The target was an HTH LysR-type domain-containing protein: MDMKWIETFLVAAKYENFRKTSELLFLSQPTVTAHIKHLEQELGASFFKRSGRHVYLTEAGRRFVPHAEKLAESYYDGVQTLESFKQGFQRKITVAVAPYILLQLFCQDFLALFYIDILKSKL

The starting binder was a nanobody, numbered sequentially along its chain: EVQLVESGGGLVEAGGSLRLSCVASGLVSSINILAWFRQVPGQEREFVSHIIIIINSAYYADSVKGRFTISRDNAKNAMYLQMNELKPDDTAVYYCAAEALGIGLGIKPEDYDFWGQGTQVTVSS

Structure prediction before any mutation:
């Protein structure tokens, strides 16, 4: 299961247009078709059908939409949690380094601030 | 009805950074796509970046990929464009745009229903 297939499905389900989907996602139309086929093969259901020159969401596709939305939301929330964690770690390292520059350039009293910053970076 | 207000433009030296903001108000829940466009006088508006709301995913024009990052703050109804490694060629008026009607194909100016007033970005060499 690739989250790019879920993303492609959600956009294709909203617009029922593989050309627009490819343009919005900056993918080729063959790639959009492949993503949908991979998802359908893995889940054992057909989510789109062709009627004339148009592509339509099937009943199975309509029923999957709310579940695909929850998957995408949960995945994005997880990624955001990890990015917040990484930024917190980077902030600790930055606080430990930044006082050296300020001590050298601006203030003899800066040693007290530098010491406090080092203590905070250990928490 | 959606209103969009840009801010954060200005003058910066080549290689520098700017962060643009776009605050949305009105019927914000109807927005499907939020985008940044830019325009040089005498030229058409050029796609820069968009976020597709339903998948919360960002996409970029090739000319800015790797240098620009689009993001959102839902609590503030705001969208941001972090612009790094700016070049003189990035000099333009930057517009925030929103697509709410679902009719257009999504990367051309005519596909967007609501527009901000624009903010000037000038990159000196």

All structures and binding changes were predicted by a computational model, not measured.

## Design 1: positions 59 and 105

Tyr59→Leu in the binder's CDR2, with Leu105→Glu in CDR3, was flagged as probably binding more loosely than the starting sequence, which remained the parent. Tyr59 had rested against target Leu25 and Phe26, and Leu105 against target Lys20. Glutamate can pair with lysine, but the variant could not be placed reliably, so its contacts were unknown.

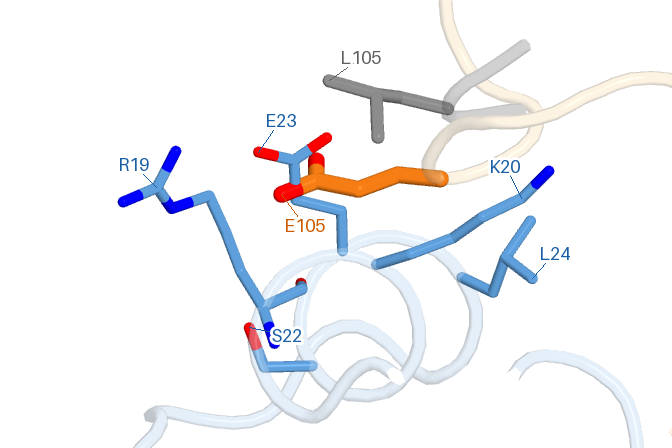
Leu105→Glu is overlaid on the parent pose near target Lys20 and Glu23, with the old side chain gray, the new one orange and target residues blue. The close-ups each come from a single predicted structure, whose polar contacts are dashed; the text follows the consensus of the predictions, so the two can differ.

## Design 2: positions 103 and 106

For the Ile103→Val and Gly106→Tyr variant, predicted affinity declined. Both CDR3 residues had only grazed target Lys20, with Gly106 also brushing target Leu24. No dependable complex emerged, and such faint contacts did not explain the loss. Neither mutation was kept.

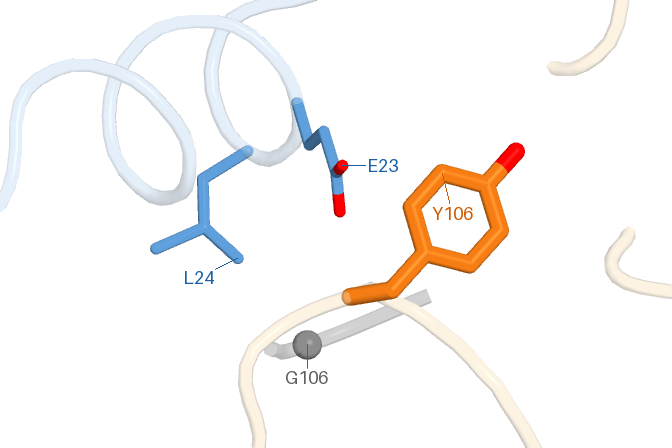
Gly106→Tyr is overlaid on the parent pose beside target Glu23 and Leu24.

## Design 3: positions 28, 102 and 105

I'd call Val28→Thr, Gly102→Met and Leu105→Gly together a large win for predicted binding. In CDR3, Gly102 had scarcely reached target Tyr15 and Lys20, whereas Met102 lay against target Lys14 and Tyr15. Methionine's flexible, nonpolar side chain suits both an aromatic ring and the hydrocarbon stem of lysine.

Gly105 only skimmed target Lys20 and Leu24, and binder Gly104 lost its backbone hydrogen bond to that lysine. Position 28 in CDR1 made no lasting contact before or after. Methionine seemed the likeliest contributor, although it was not tested alone. This design became the parent sequence.

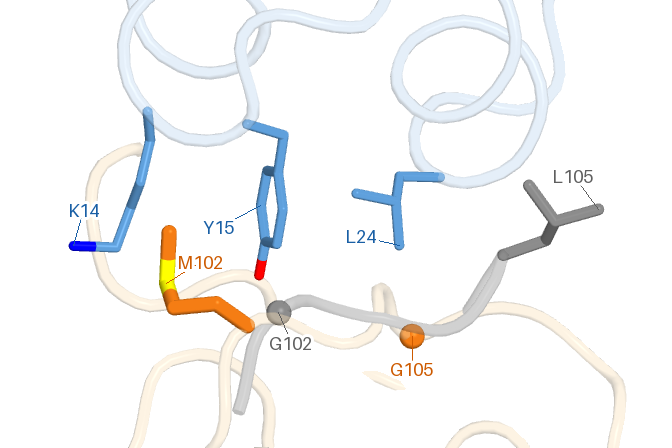
Gly102→Met and Leu105→Gly appear near target Lys14, Tyr15 and Leu24, with the earlier binder overlaid on the variant's pose.

## Design 4: positions 56 and 111

In the Asn56→Gly and Asp111→Trp variant, the modelled interaction was weakened. Glycine in CDR2 gave up most of asparagine's packing against target Tyr76, while tryptophan in CDR3 settled against target Lys20, which aspartate had hardly touched. The loss at Tyr76 may have outweighed that added contact. The parent sequence stayed unchanged.

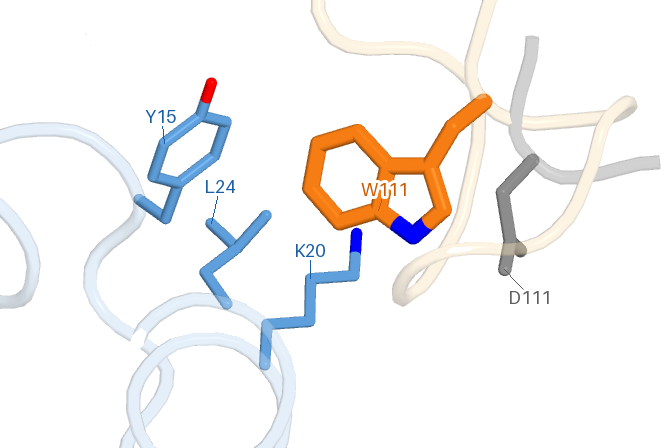
Asp111→Trp is shown with target Tyr15, Lys20 and Leu24.

## Design 5: positions 50, 55 and 107

The combination of His50→Tyr, Ile55→Phe and Ile107→Leu was predicted to bind far more loosely and was dropped. In CDR2, His50 had hydrogen-bonded to the backbone of target Leu24, and Ile55 had nestled against target Glu7, Leu10 and Val11. Ile107 in CDR3 had met target Phe26. The larger rings may have crowded the interface, but there was no trustworthy pose to confirm this.

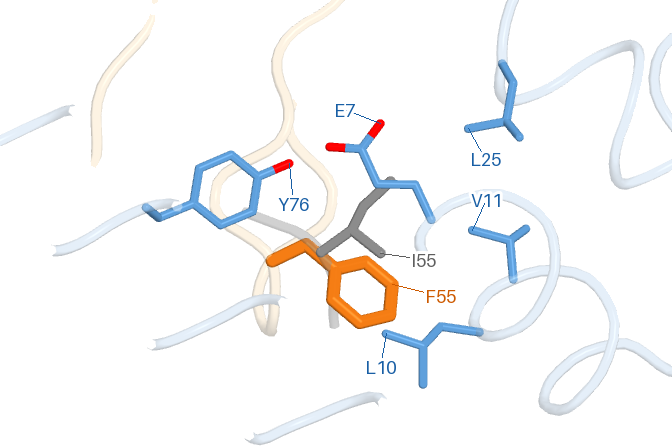
Ile55→Phe is overlaid on the parent pose near target Glu7, Leu10 and Val11.

## Design 6: positions 54 and 105

For the Ile54→Gly and Gly105→Ser variant, computed affinity fell steeply, and the parent sequence was retained. Binder Ile54 had covered target Leu10, while Gly105 had made only glancing contacts. The new arrangement was uncertain, but removing isoleucine plausibly cost hydrophobic packing and made CDR2 floppier.

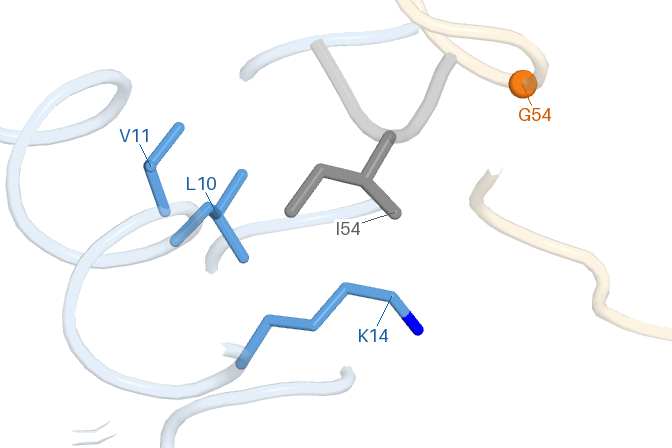
Ile54→Gly is overlaid on the parent pose near target Leu10, Val11 and Lys14.

## Design 7: positions 59 and 101

I'd call Tyr59→Arg with Leu101→Lys a winner for predicted binding. Arg59 preserved tyrosine's packing against target Leu25 and Phe26 and added a hydrogen bond to the Leu25 backbone. Arginine can do both because its long hydrocarbon stem ends in hydrogen-bond donors. Position 101 in CDR3 had no persistent contact in either form, so the gain probably came from arginine, though this was not isolated. Both mutations were carried forward.

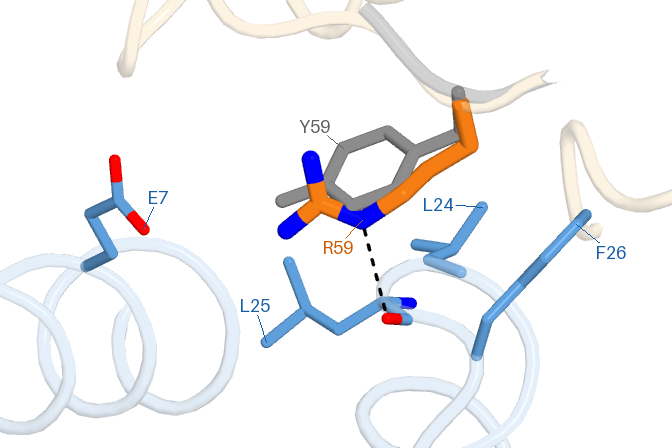
Tyr59→Arg is shown with target Leu24, Leu25 and Phe26.

## Design 8: positions 50, 55 and 102

In the His50→Lys, Ile55→His and Met102→Tyr variant, the predicted interaction was greatly weakened. The mutations replaced the binder's partners for three target patches: Leu24, the helix around Leu10, and Lys14 with Tyr15. Polar histidine may have suited the Leu10 patch poorly, but without a reliable pose the cause remained open. None was kept.

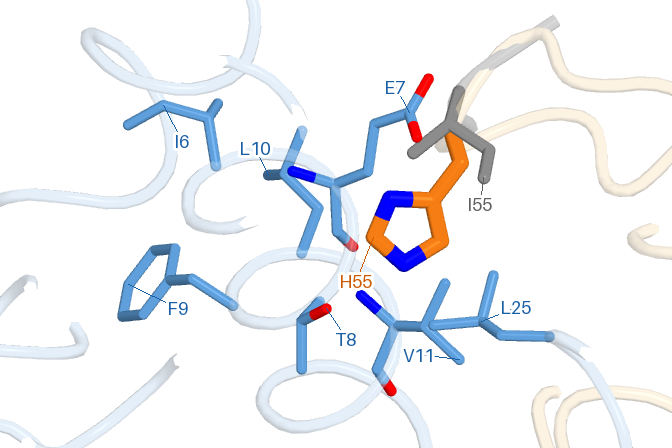
Ile55→His is overlaid on the parent pose beside target Glu7, Leu10 and Val11.

## Design 9: positions 32 and 57

Asn32→Tyr with Ser57→Trp was flagged in the prediction as far looser than the parent sequence, and was discarded. Asn32 in CDR1 had hydrogen-bonded to target Lys14, and Ser57 in CDR2 had lightly touched target Glu7 and Tyr76. The variant found no convincing placement, perhaps because bulky rings did not fit where small polar residues had sat.

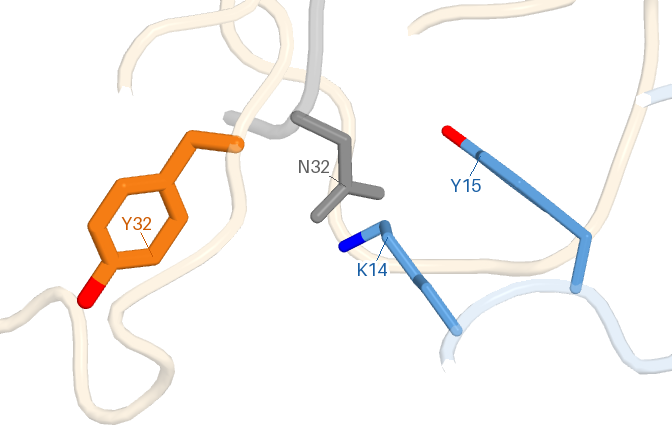
Asn32→Tyr is shown with target Lys14 and Tyr15.

## Design 10: positions 52 and 56

For the Ile52→Arg and Asn56→Tyr variant, expected affinity dropped sharply, so the parent sequence stood. In CDR2, Ile52 had leaned on target Leu24 and Asn56 on target Tyr76. The new contacts could not be assigned, but burying arginine's charge against a leucine would probably have been costly.

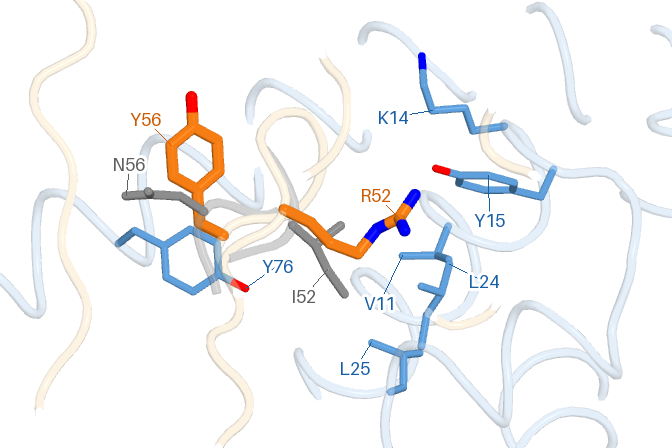
Ile52→Arg and Asn56→Tyr are overlaid on the parent pose near target Leu24 and Tyr76.

## Design 11: positions 32 and 55

I'd call Asn32→Glu with Ile55→Thr a heavy loss for predicted binding. Glutamate might have paired with target Lys14 in place of asparagine's hydrogen bond, but no credible pose supported that. Threonine, branched like isoleucine but smaller and more polar, may have covered target Leu10 and Val11 less well. Both mutations were left behind.

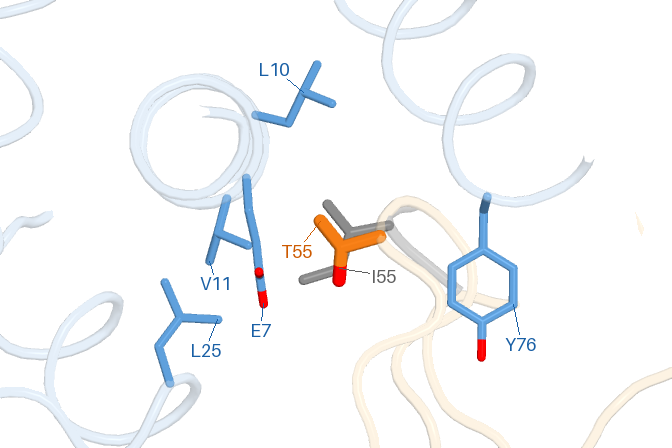
Ile55→Thr is shown with target Glu7, Leu10 and Val11.

## Design 12: positions 56 and 103

In the Asn56→Tyr and Ile103→Leu variant, the modelled interaction was strengthened. Where Asn56 had reached only target Tyr76, the broad tyrosine ring spread across Ala72, Glu73 and Tyr76 on the same helix. Binder position 103 still just brushed target Lys20. Tyr56 was therefore the likelier source of the gain, which also cast suspicion on Arg52 in Design 10. This variant became the parent sequence.

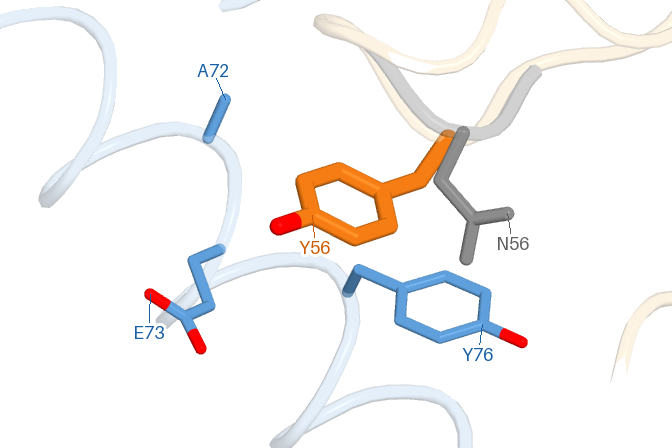
Asn56→Tyr is shown with target Ala72, Glu73 and Tyr76.

## Design 13: positions 56 and 99

Tyr56→Arg with Glu99→Tyr was predicted to bind much more loosely and was not adopted. It removed both the ring lying along the target's Tyr76 helix and the CDR3 carboxylate that had hydrogen-bonded to target Tyr15. Either loss could have mattered, and the variant's position on the target was unresolved.

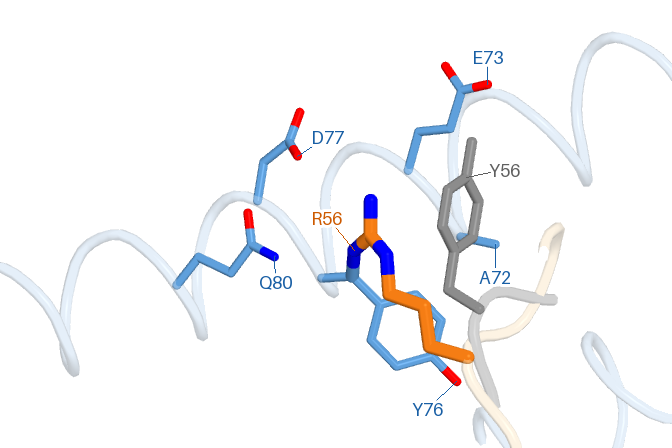
Tyr56→Arg is shown with target Ala72, Glu73, Tyr76 and Asp77.

## Design 14: positions 55 and 107

For the Ile55→Tyr and Ile107→Leu variant, computed affinity declined severely, leaving the parent sequence in place. Ile55 had fitted against target Glu7, Leu10 and Val11, and Ile107 against target Phe26. As in Design 5, no reliable complex emerged. A ring at position 55 may have been too large, but both designs also carried Leu107, which could have been responsible.

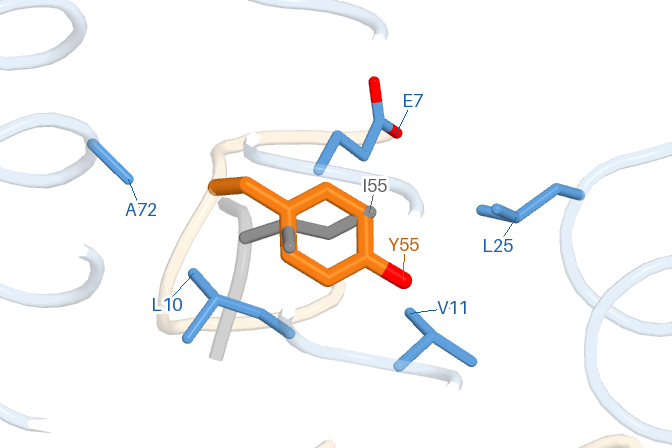
Ile55→Tyr is shown with target Glu7, Leu10 and Val11.

## Design 15: positions 52, 55 and 99

I'd call Ile52→Val, Ile55→Thr and Glu99→Lys together a major loss for predicted binding. The first two shrank the side chains facing target Leu24 and the Leu10 patch, while lysine could not accept a hydrogen bond from target Tyr15 as glutamate could. With no dependable pose, all three remained suspects, and none was retained.

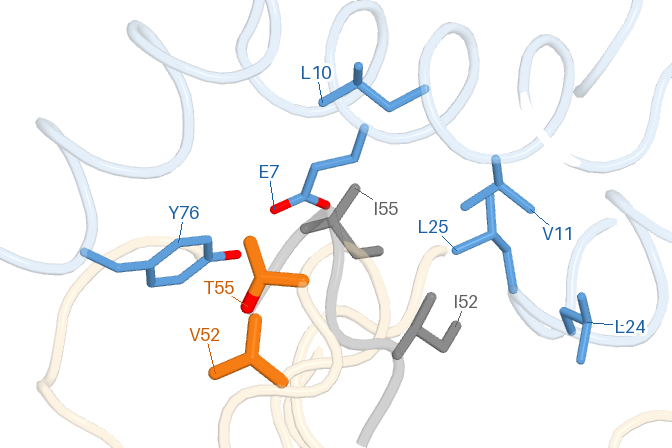
Ile52→Val and Ile55→Thr are shown with target Leu10, Val11 and Leu24.

## Design 16: positions 52 and 56

In the Ile52→Val and Tyr56→Asn variant, the predicted interaction was much weaker, and the parent sequence was kept. Valine, one carbon smaller, traded isoleucine's packing against target Leu24 for faint contact with Val11 and Leu24. Asn56 still met target Tyr76 but lost Ala72 and Glu73. Thinner packing at both sites plausibly explained the decline.

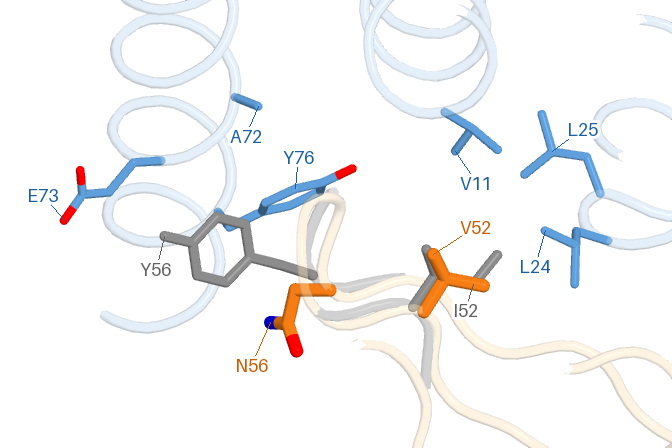
Ile52→Val and Tyr56→Asn are shown with target Val11, Leu24, Ala72, Glu73 and Tyr76.

## What the predictions favored

Design 12 was the best overall, with a confidently modelled interface and far better predicted binding than the start. It carried Val28→Thr, Asn56→Tyr, Tyr59→Arg, Leu101→Lys, Gly102→Met, Ile103→Leu and Leu105→Gly.

Its sequence was: EVQLVESGGGLVEAGGSLRLSCVASGLTSSINILAWFRQVPGQEREFVSHIIIIIYSARYADSVKGRFTISRDNAKNAMYLQMNELKPDDTAVYYCAAEAKMLGGGIKPEDYDFWGQGTQVTVSS

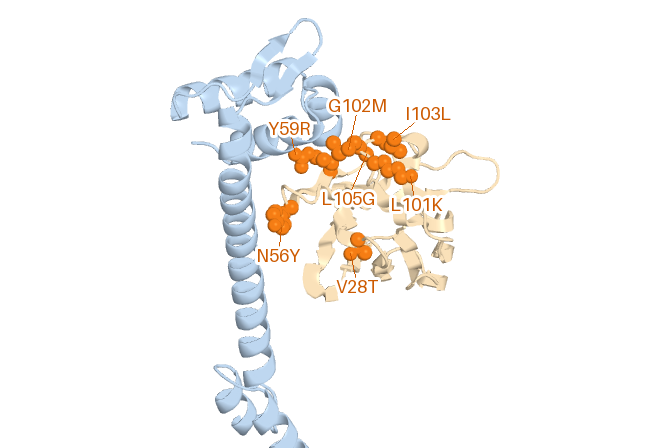
The final complex shows the target in pale blue and the binder in pale orange, with side chains that differ from the start as orange spheres.

The predictions favored a hydrophobic center in CDR2, with Ile52 on target Leu24, Ile54 on target Leu10, and Ile55 on target Leu10 and Val11. Binder Ile33 also covered Leu24, while Phe47 and Ile107 met target Phe26.

Around this center, gains accompanied side chains that reached further: an aromatic ring at 56 along the target's Tyr76 helix, methionine at 102 against target Lys14 and Tyr15, and arginine at 59 bonding to the target Leu25 backbone. The binder's polar Asn32, His50 and Glu99 supplied hydrogen bonds to target Lys14, the Leu24 backbone and Tyr15, respectively.

The predictions disfavored designs that shrank the CDR2 isoleucines or made them aromatic, polar or charged, as well as those that replaced these three hydrogen-bonding residues or reduced packing at 56. Because every design combined mutations, each preference for a single position remained an inference.